# Changes to a minibinder for a jujube BRCA1-associated RING domain protein 1-like target

The starting design is an 84-residue minibinder that lays three strands and nearby loops against a largely helical surface. Its target is BRCA1-associated RING domain protein 1-like from Ziziphus jujuba, possibly just one domain of it. All structures and outcomes here come from computer prediction and may differ from real binding.

Target: MDGELYNAAIDGLSDHNLIGNADNIRSSGQNNTILHIAAISGKLRRLEEDDYLLRFLYEQNNEGNTPFHIASKLGHLETVRILVEMARKTDVEQNKRLLIMQNNEKDTVLHEAVSHNHLEVVKLLIERTPIWLP

Starting design: MEFIPQMAPAKEDKNGDKVAIVVVLDDNGNIGIYQFLSSKEEPDYVVTPKGTPIEEALEKAKDFMTPENLKKVEEAIRELLASA

Predicted complex (target, then binder):
């Protein structure tokens, strides 16, 4: 991964001009996309045009983690909130898929948040997923 | 409706599934007990109205929850009610 692209992802993808050709670029270590790296940093910011990031929501790294898993595991509440908002731009069946996808440890996004005791992330996920609280 | 979630840490189920348990106290005093298994799309759950003895809520949750996890759920309920 290019050093400028990596630094942009660590900084939360605020520099839209550097991101344009990142579709197939992954880190050499954990096979992370730019969205995984932004989730690790917890600095993901709302962008006016983030539709090009939507496909990364479903990408799994070498641990089987989506960016959602990472942000939930690390307790990055605002990053989780942004990821939820991005997921709502996808269709209902793809949105459901994000919630049930398992990493290599068989954890879903919710299980990562619960097992790492991130109460505000758990609350956010449950509040934004009405099918779980009838 | 607003609620106050409280988590009960839980071990894996008998089939190796990851288990997440969430206890909810809503604004009306209702208690919700939810068990999310990593292999299932929807939780198993019990909701009891305000004033229901904790023992009754736990008895209903026995249908889907291990005795070890029920003890953790009881502790979570008591903590949640004490903070309300």
């Amino acid at each position: 991964m290019d050093g400028e692209l990596y630094n942009a992802a660590i900084d939360g993808l605020s520099d839209h001009n550097l991101i344009g050709n990142a579709d197939n670029i992954r880190s050499s270590g954990q096979n992370n996309t730019i969205l995984h790296i932004a989730a690790i940093s917890g600095k993901l910011r709302r962008l006016e045009e983030d539709d090009y990031l939507l496909r990364f929501l479903y990408e799994q790294n070498n641990e089987g983690n989506t960016p959602f898993h990472i942000a939930s595991k690390l307790g990055h509440l605002e990053t989780v909130r942004i990821l939820v908002e991005m997921a709502r731009k996808t269709d209902v069946e793809q949105n459901k898929r994000l919630l049930i996808m398992q990493n290599n440890e068989k954890d879903t996004v919710l299980h990562e948040a619960v097992s790492h005791n991130h109460l505000e992330v758990v609350k956010l996920l449950i509040e934004r997923t009405p099918i779980w609280l009838p | 409706m607003e609620f106050i979630p409280q988590m009960a840490p839980a071990k894996e189920d008998k089939n190796g599934d990851k288990v997440a348990i969430v206890v909810v106290l809503d604004d009306n005093g209702n208690i919700g007990i939810y068990q999310f298994l990593s292999s299932k799309e929807e939780p198993d759950y019990v909701v009891t109205p305000k004033g229901t003895p904790i023992e009754e809520a736990l008895e209903k949750a026995k249908d889907f929850m291990t005795p070890e996890n029920l003890k953790k759920v009881e502790e979570a309920i008591r903590e949640l009610l004490a903070s309300a």

On the binder's first strand, F3, P5 and M7 cover the target's surface from V114 to L133. Binder A20, V22, Y34 and F36 extend this mostly nonpolar contact, while loop residues K18, S38 and E41 add hydrogen bonds.

Each candidate is made from, and compared with, the best design so far, called the template. Residues belong to the binder unless marked as the target's.

## I21Y and P43Q

I21, on the second strand, has no lasting contact with the target, while loop residue P43 rests against target W132. Would I21Y with P43Q bind more weakly than the template, or more strongly?

Prediction: More weakly, most likely.

Y21 also stays clear of the target, and Q43 only grazes target L133. E41 loses its backbone hydrogen bond to target W132. Proline's rigid ring may have steadied this loop, though either change could be responsible.

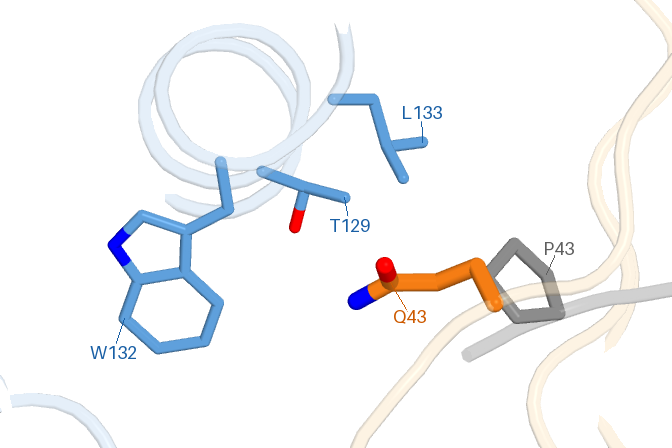
P43Q near target T129, W132 and L133, with the old side chain gray, the new one orange and target residues blue. Only one of the repeated predictions is pictured each time, with dashes for its possible hydrogen bonds; some don't hold up in repeat predictions, and the text doesn't count them.

## K18R and A20V

K18 lies against target K106, D107 and H111, and second-strand A20 against target H111 and V114. How do K18R and A20V together affect the binder?

Prediction: It probably underperforms the template.

R18 forms a salt bridge with target D107, and V20 keeps alanine's partners, but F3, P5 and M7 each lose a contact. Branched valine may nudge the first strand out of place.

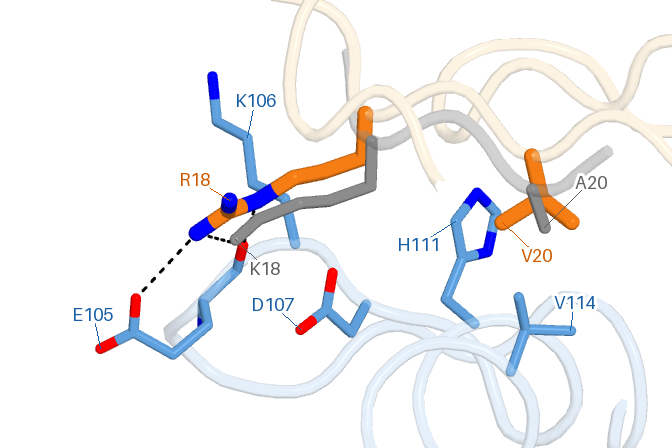
K18R and A20V with target E105, K106, D107, H111 and V114.

## K18R

Besides touching target K106 and D107, K18 hydrogen-bonds through its backbone to target H111. Does K18R alone gain or lose affinity?

Prediction: Neither; affinity is expected to hold, and the template stays.

R18 keeps these contacts and adds a salt bridge to target D107. Both long, positive side chains seem to suit the site, which points to A20V as the liability in the previous pair.

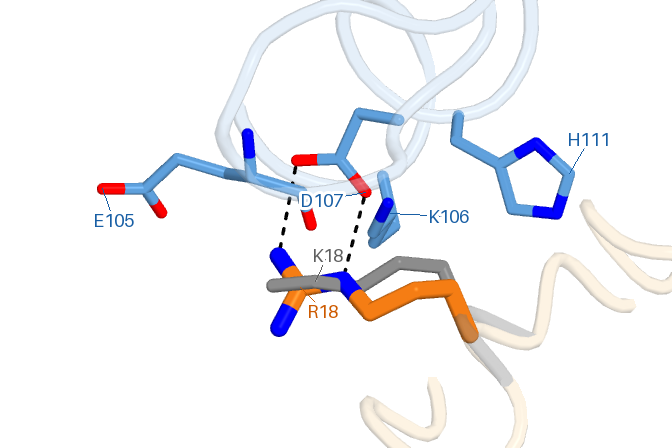
K18R beside target E105, K106, D107 and H111.

## F3L

F3, on the first strand, touches target K123, I126, E127 and L133. How does the F3L candidate bind compared with the template?

Prediction: It should bind more tightly, and it becomes the template.

L3 keeps only target K123. Elsewhere, E41 gains a salt bridge with target K96, and K18 a hydrogen bond to the backbone of target E105. The smaller, more flexible leucine may let the whole binder settle better.

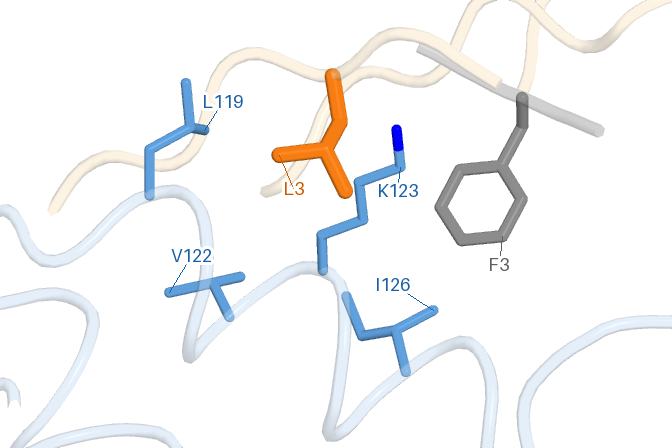
F3L near target L119, V122, K123 and I126, with the old binder laid onto the new pose.

## K18Y and A20D

In this template K18 has a salt bridge to target D107, and A20 touches target V114. Are K18Y and A20D together beneficial, detrimental or neutral?

Prediction: Strongly detrimental.

Y18 hydrogen-bonds to the backbone of target K106 but cannot keep the salt bridge. D20 bonds to target H111, while F36 loses its bond there. Removing a paired charge and placing an acid against nonpolar target V114 could both be costly.

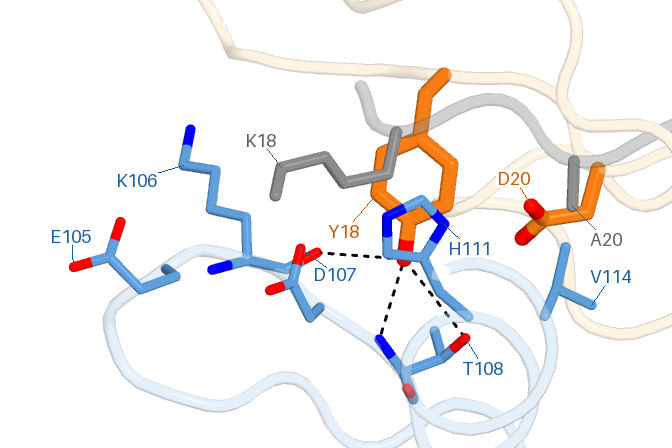
K18Y and A20D among target E105, K106, D107, H111 and V114.

## E41R

Loop residue E41 pairs with target K96, touches target I100 and hydrogen-bonds through its backbone to target W132. Is E41R an improvement on the template?

Prediction: No, a large step backward.

R41 finds a salt bridge with target E93 and still touches I100, but the links to target K96 and W132 disappear. The new charge pair apparently cannot replace the ones that held the loop in position.

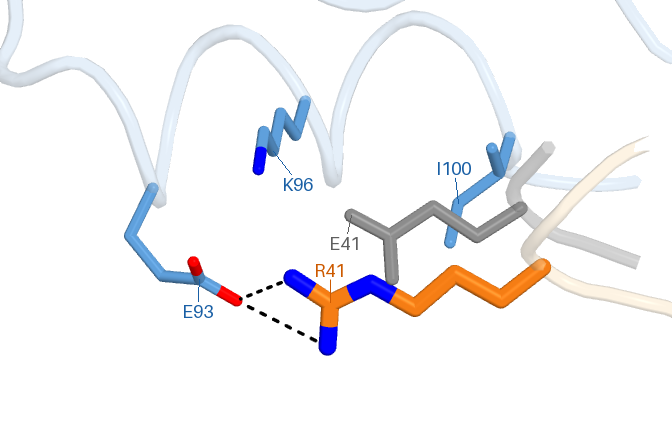
E41R with target E93, K96 and I100.

## K18R and V19Y

K18 pairs with target D107 and bonds to the backbone of target E105, while second-strand V19 only brushes target H111. Would K18R with V19Y bind more weakly or more strongly?

Prediction: Much more weakly, most likely.

R18 keeps the salt bridge but loses the bond to target E105, and Y19 adds nothing. Since K18R was neutral on the earlier template, suspicion falls on the bulky tyrosine, though the contacts do not explain so large a drop.

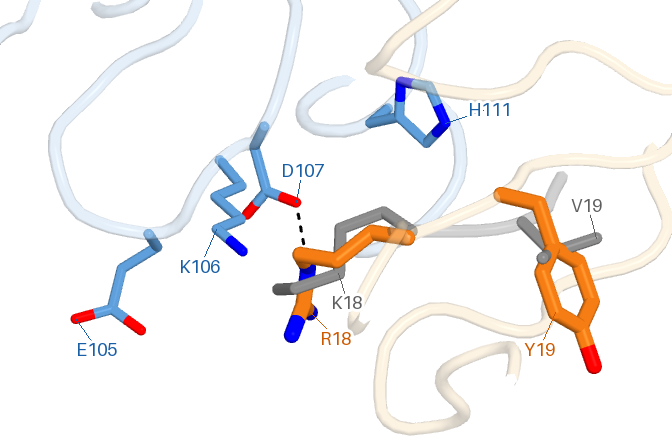
K18R and V19Y near target E105, K106, D107 and H111.

## M7V and E41R

First-strand M7 spans target H111, V114 and S115, and E41 links to target K96, I100 and W132. How does the binder fare with M7V and E41R?

Prediction: It probably falls far short of the template.

The shorter V7 reaches only target V114, and R41 again trades target K96 for E93. E41R alone was enough for a large predicted loss, so the cost of M7V is unclear.

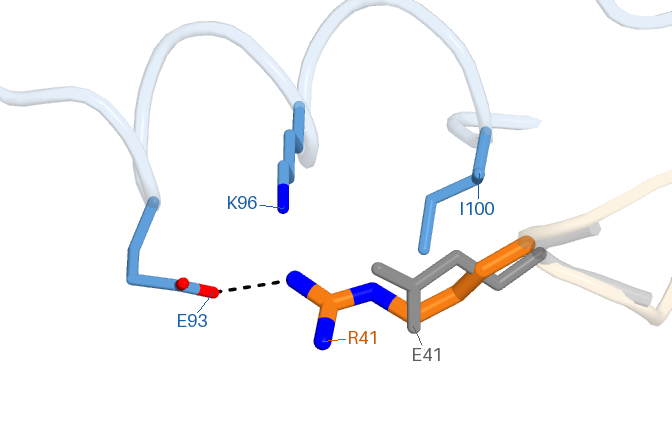
E41R beside target E93, K96 and I100.

## K18H and S38T

K18 pairs with target D107, and loop residue S38 hydrogen-bonds to target Q102 and the backbone of target K106. Do K18H and S38T together gain or lose affinity?

Prediction: A loss of affinity is expected.

H18 offers target D107 a hydrogen bond in place of a salt bridge, and T38 drops the bond to target K106. Histidine's shorter reach and threonine's extra methyl may each loosen the hold on this target loop.

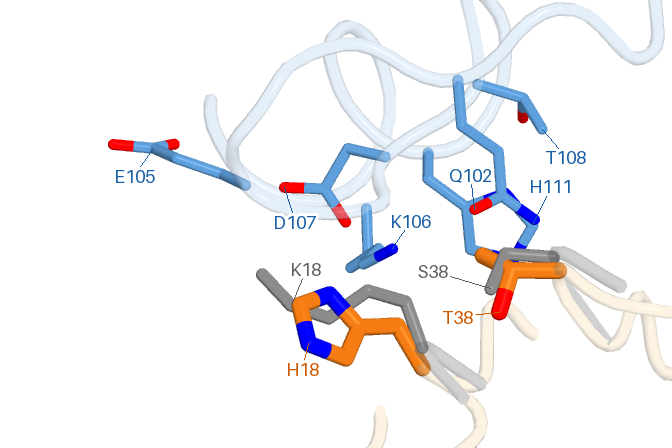
K18H and S38T with target Q102, K106, D107 and H111.

## Q6D and N15Q

First-strand Q6 just grazes target V114, as loop residue N15 does target K106. How does a candidate with Q6D and N15Q bind?

Prediction: It should bind far more weakly than the template.

Neither new residue holds a contact, and three links go elsewhere: M7 to target V114, S38 to target K106 and E41 to target K96. Aspartate is a poor strand former and might shift the pose, but the changes are not separated.

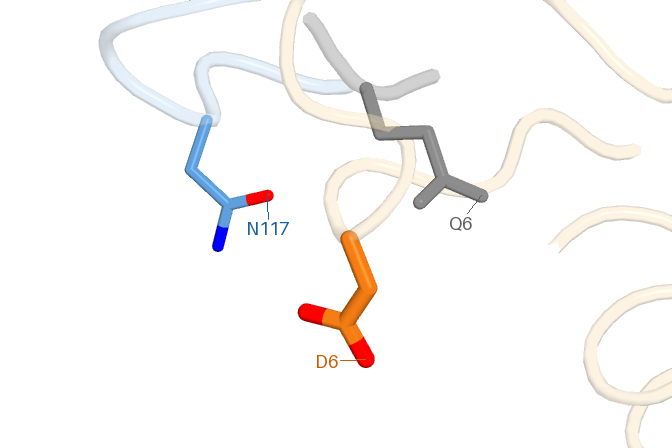
Q6D near target N117, with the old binder laid onto the new pose.

## L37K

L37, on the third strand, makes only glancing contact with target H111. Is L37K beneficial, detrimental or neutral?

Prediction: Severely detrimental.

K37 is just as marginal a contact, but Y34 leaves target L133. E41 loses its bonds to target K96 and W132 and ends up near the like charge of target E93. Leucine may support the binder's own fold in a way that charged lysine cannot.

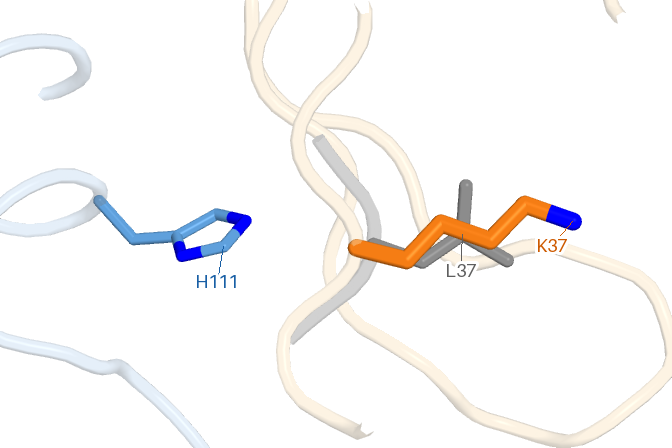
L37K next to target H111.

## E41K and V47L

E41 bonds to target K96 and W132, while V47, on the fourth strand, stays off the target. Do E41K and V47L improve on the template?

Prediction: No, they are a major setback.

L47 merely skims target P134. K41, like arginine, pairs with target E93 and gives up K96 and W132. The repeated pattern suggests that a positive charge suits this position poorly, although V47L may contribute.

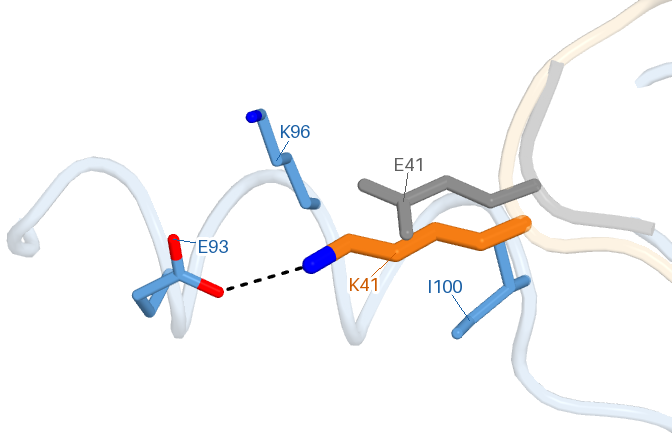
E41K with target E93, K96 and I100.

## K18R and V24I

K18 engages target E105, K106, D107 and H111, while second-strand V24 has no regular target partner. Would K18R with V24I bind more weakly or more strongly?

Prediction: More strongly, most likely, so both changes enter the template.

R18 keeps all these partners except target E105, and I24 lightly touches target I126 and L133. Isoleucine's extra carbon may help fill this nonpolar edge. K18R's earlier neutrality fits that reading, but V24I is never tried alone.

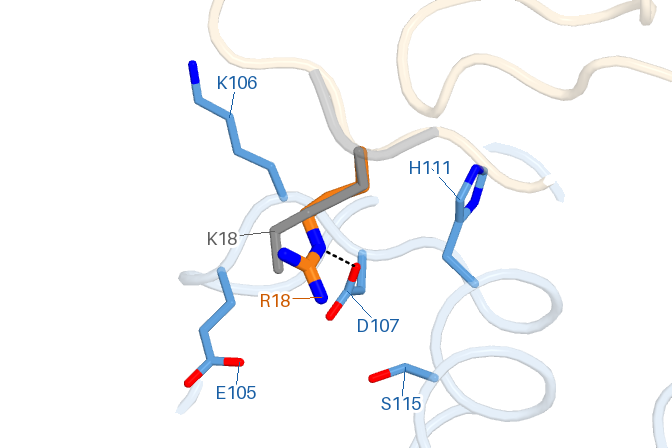
K18R among target E105, K106, D107, H111 and S115.

## V22G

V22, on the second strand, sits against target I126. How does V22G affect the binder?

Prediction: It probably does far worse than the template.

No reliable bound arrangement emerges, so new contacts cannot be read. Glycine removes the nonpolar side chain and makes the backbone more flexible, which could undermine both interface and sheet.

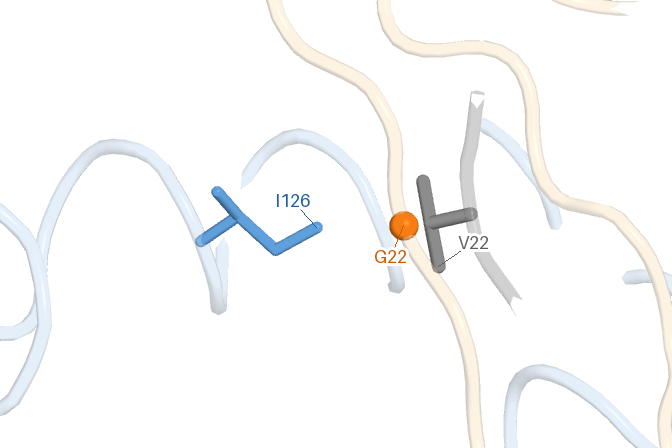
V22G near target I126.

## D17E and S39G

Among the loop residues, D17 has no settled target contact and S39 just brushes target Q102. Do D17E and S39G together gain or lose affinity?

Prediction: They are expected to lose a great deal.

E17 remains unengaged. G39 makes a backbone-to-backbone hydrogen bond with target K106, but distant M1 loses its hold on target K123 and E127. A looser loop might tilt the binder, though neither change is isolated.

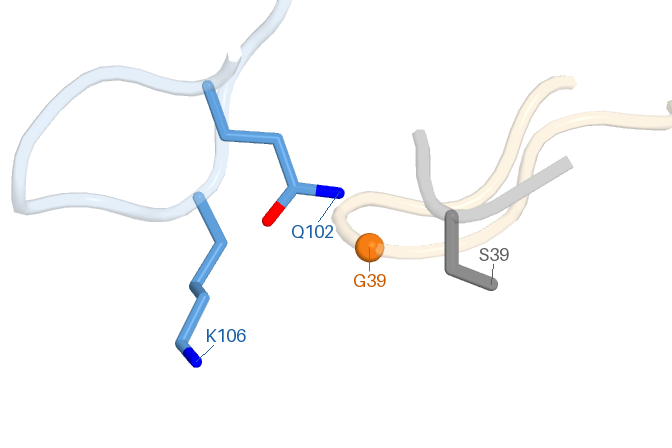
S39G beside target Q102 and K106.

## L3F

L3 now nestles against target L119 and K123. How does the binder bind when L3F restores the original residue?

Prediction: It should bind more weakly than the template.

F3 keeps only target K123. Despite some gains elsewhere, M1 no longer rests against target K123 and E127, and P5 leaves target V114. As in the earlier comparison, the rigid ring seems to seat this strand less well than leucine.

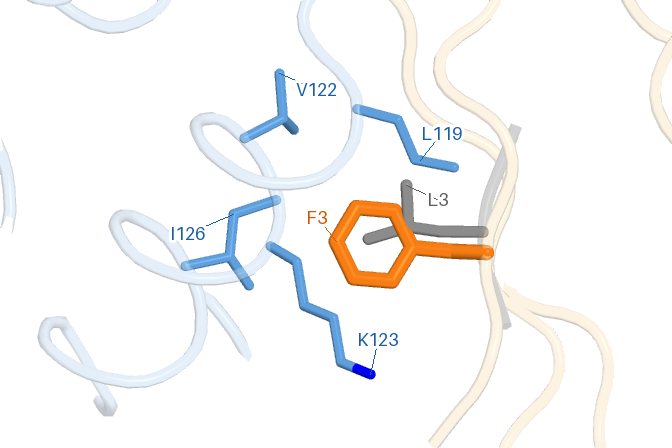
L3F with target L119, V122, K123 and I126.

## M1N and V22I

M1, at the start of the chain, touches target K123 and E127, and V22 touches target I126. Are M1N and V22I together beneficial, detrimental or neutral?

Prediction: Detrimental.

I22 additionally reaches target L110 and V114, but N1 detaches and P5 loses target V114. Short, polar asparagine may fail to anchor the chain end, or isoleucine may crowd its neighbors.

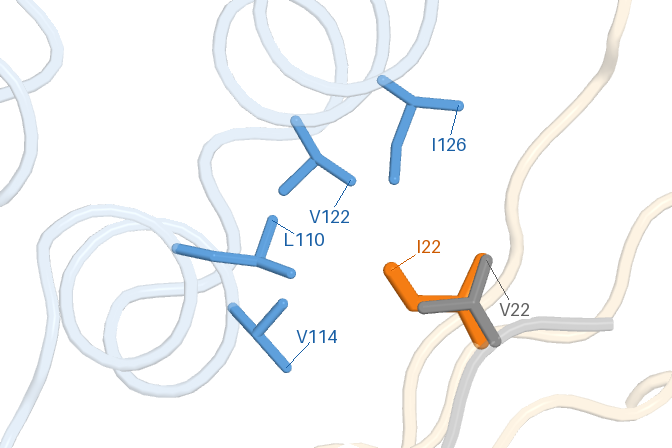
V22I among target L110, V114, V122 and I126.

## L3V and E41S

L3 touches target L119 and K123, and E41 engages target K96, I100 and W132. Do L3V and E41S improve on the template?

Prediction: No, they are a long step backward.

V3 loses target L119. S41 has no salt bridge and only skims target I100 and W132. Both side chains appear too short, and serine also lacks the charge, but their separate costs are unknown.

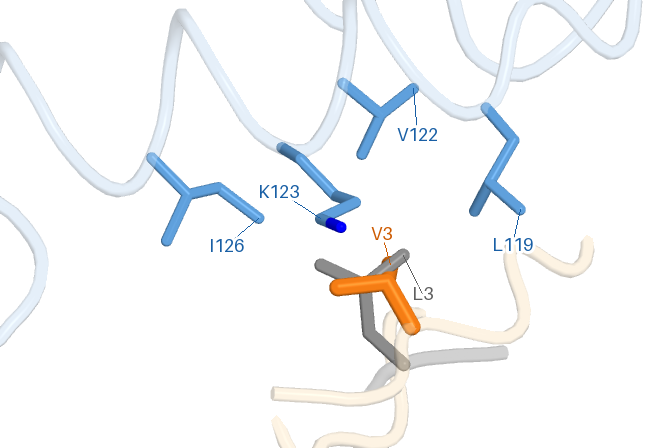
L3V near target L119, V122, K123 and I126.

## The final design

The best design overall carries F3L, K18R and V24I. It is predicted to bind far better than the starting design, with a confidently modelled interface.

Final design: MELIPQMAPAKEDKNGDRVAIVVILDDNGNIGIYQFLSSKEEPDYVVTPKGTPIEEALEKAKDFMTPENLKKVEEAIRELLASA

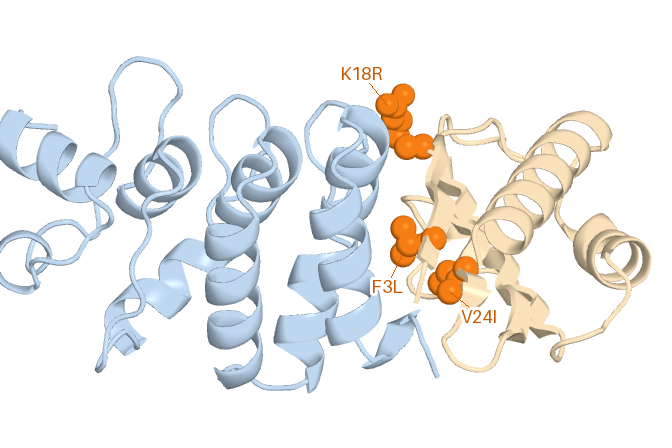
The whole final complex, with the target pale blue, the binder pale orange and side chains that differ from the start as orange spheres.

## What this target wants from a binder

The predictions favor nonpolar side chains of fitting size along the target's helices. Leucine at 3 meets target L119 and K123, flanked by M1 and by P5 and M7, which both cover target V114. Small alanine suits position 20, valine at 22 meets target I126, and isoleucine at 24 probably helps. F36 and P43 rest against target W132.

Around this patch, they favor an acid at 41 facing target K96, lysine or arginine at 18 facing target D107, and serine at 38 bonding to the backbone of target K106.

They argue most clearly against phenylalanine at 3, glycine at 22, lysine at 37 and a positive charge at 41. Paired changes also cast doubt on larger residues at 19 and 20. Positions with little target contact still deserve care, and a new salt bridge or extra contact need not improve predicted binding if the rest of the interface shifts.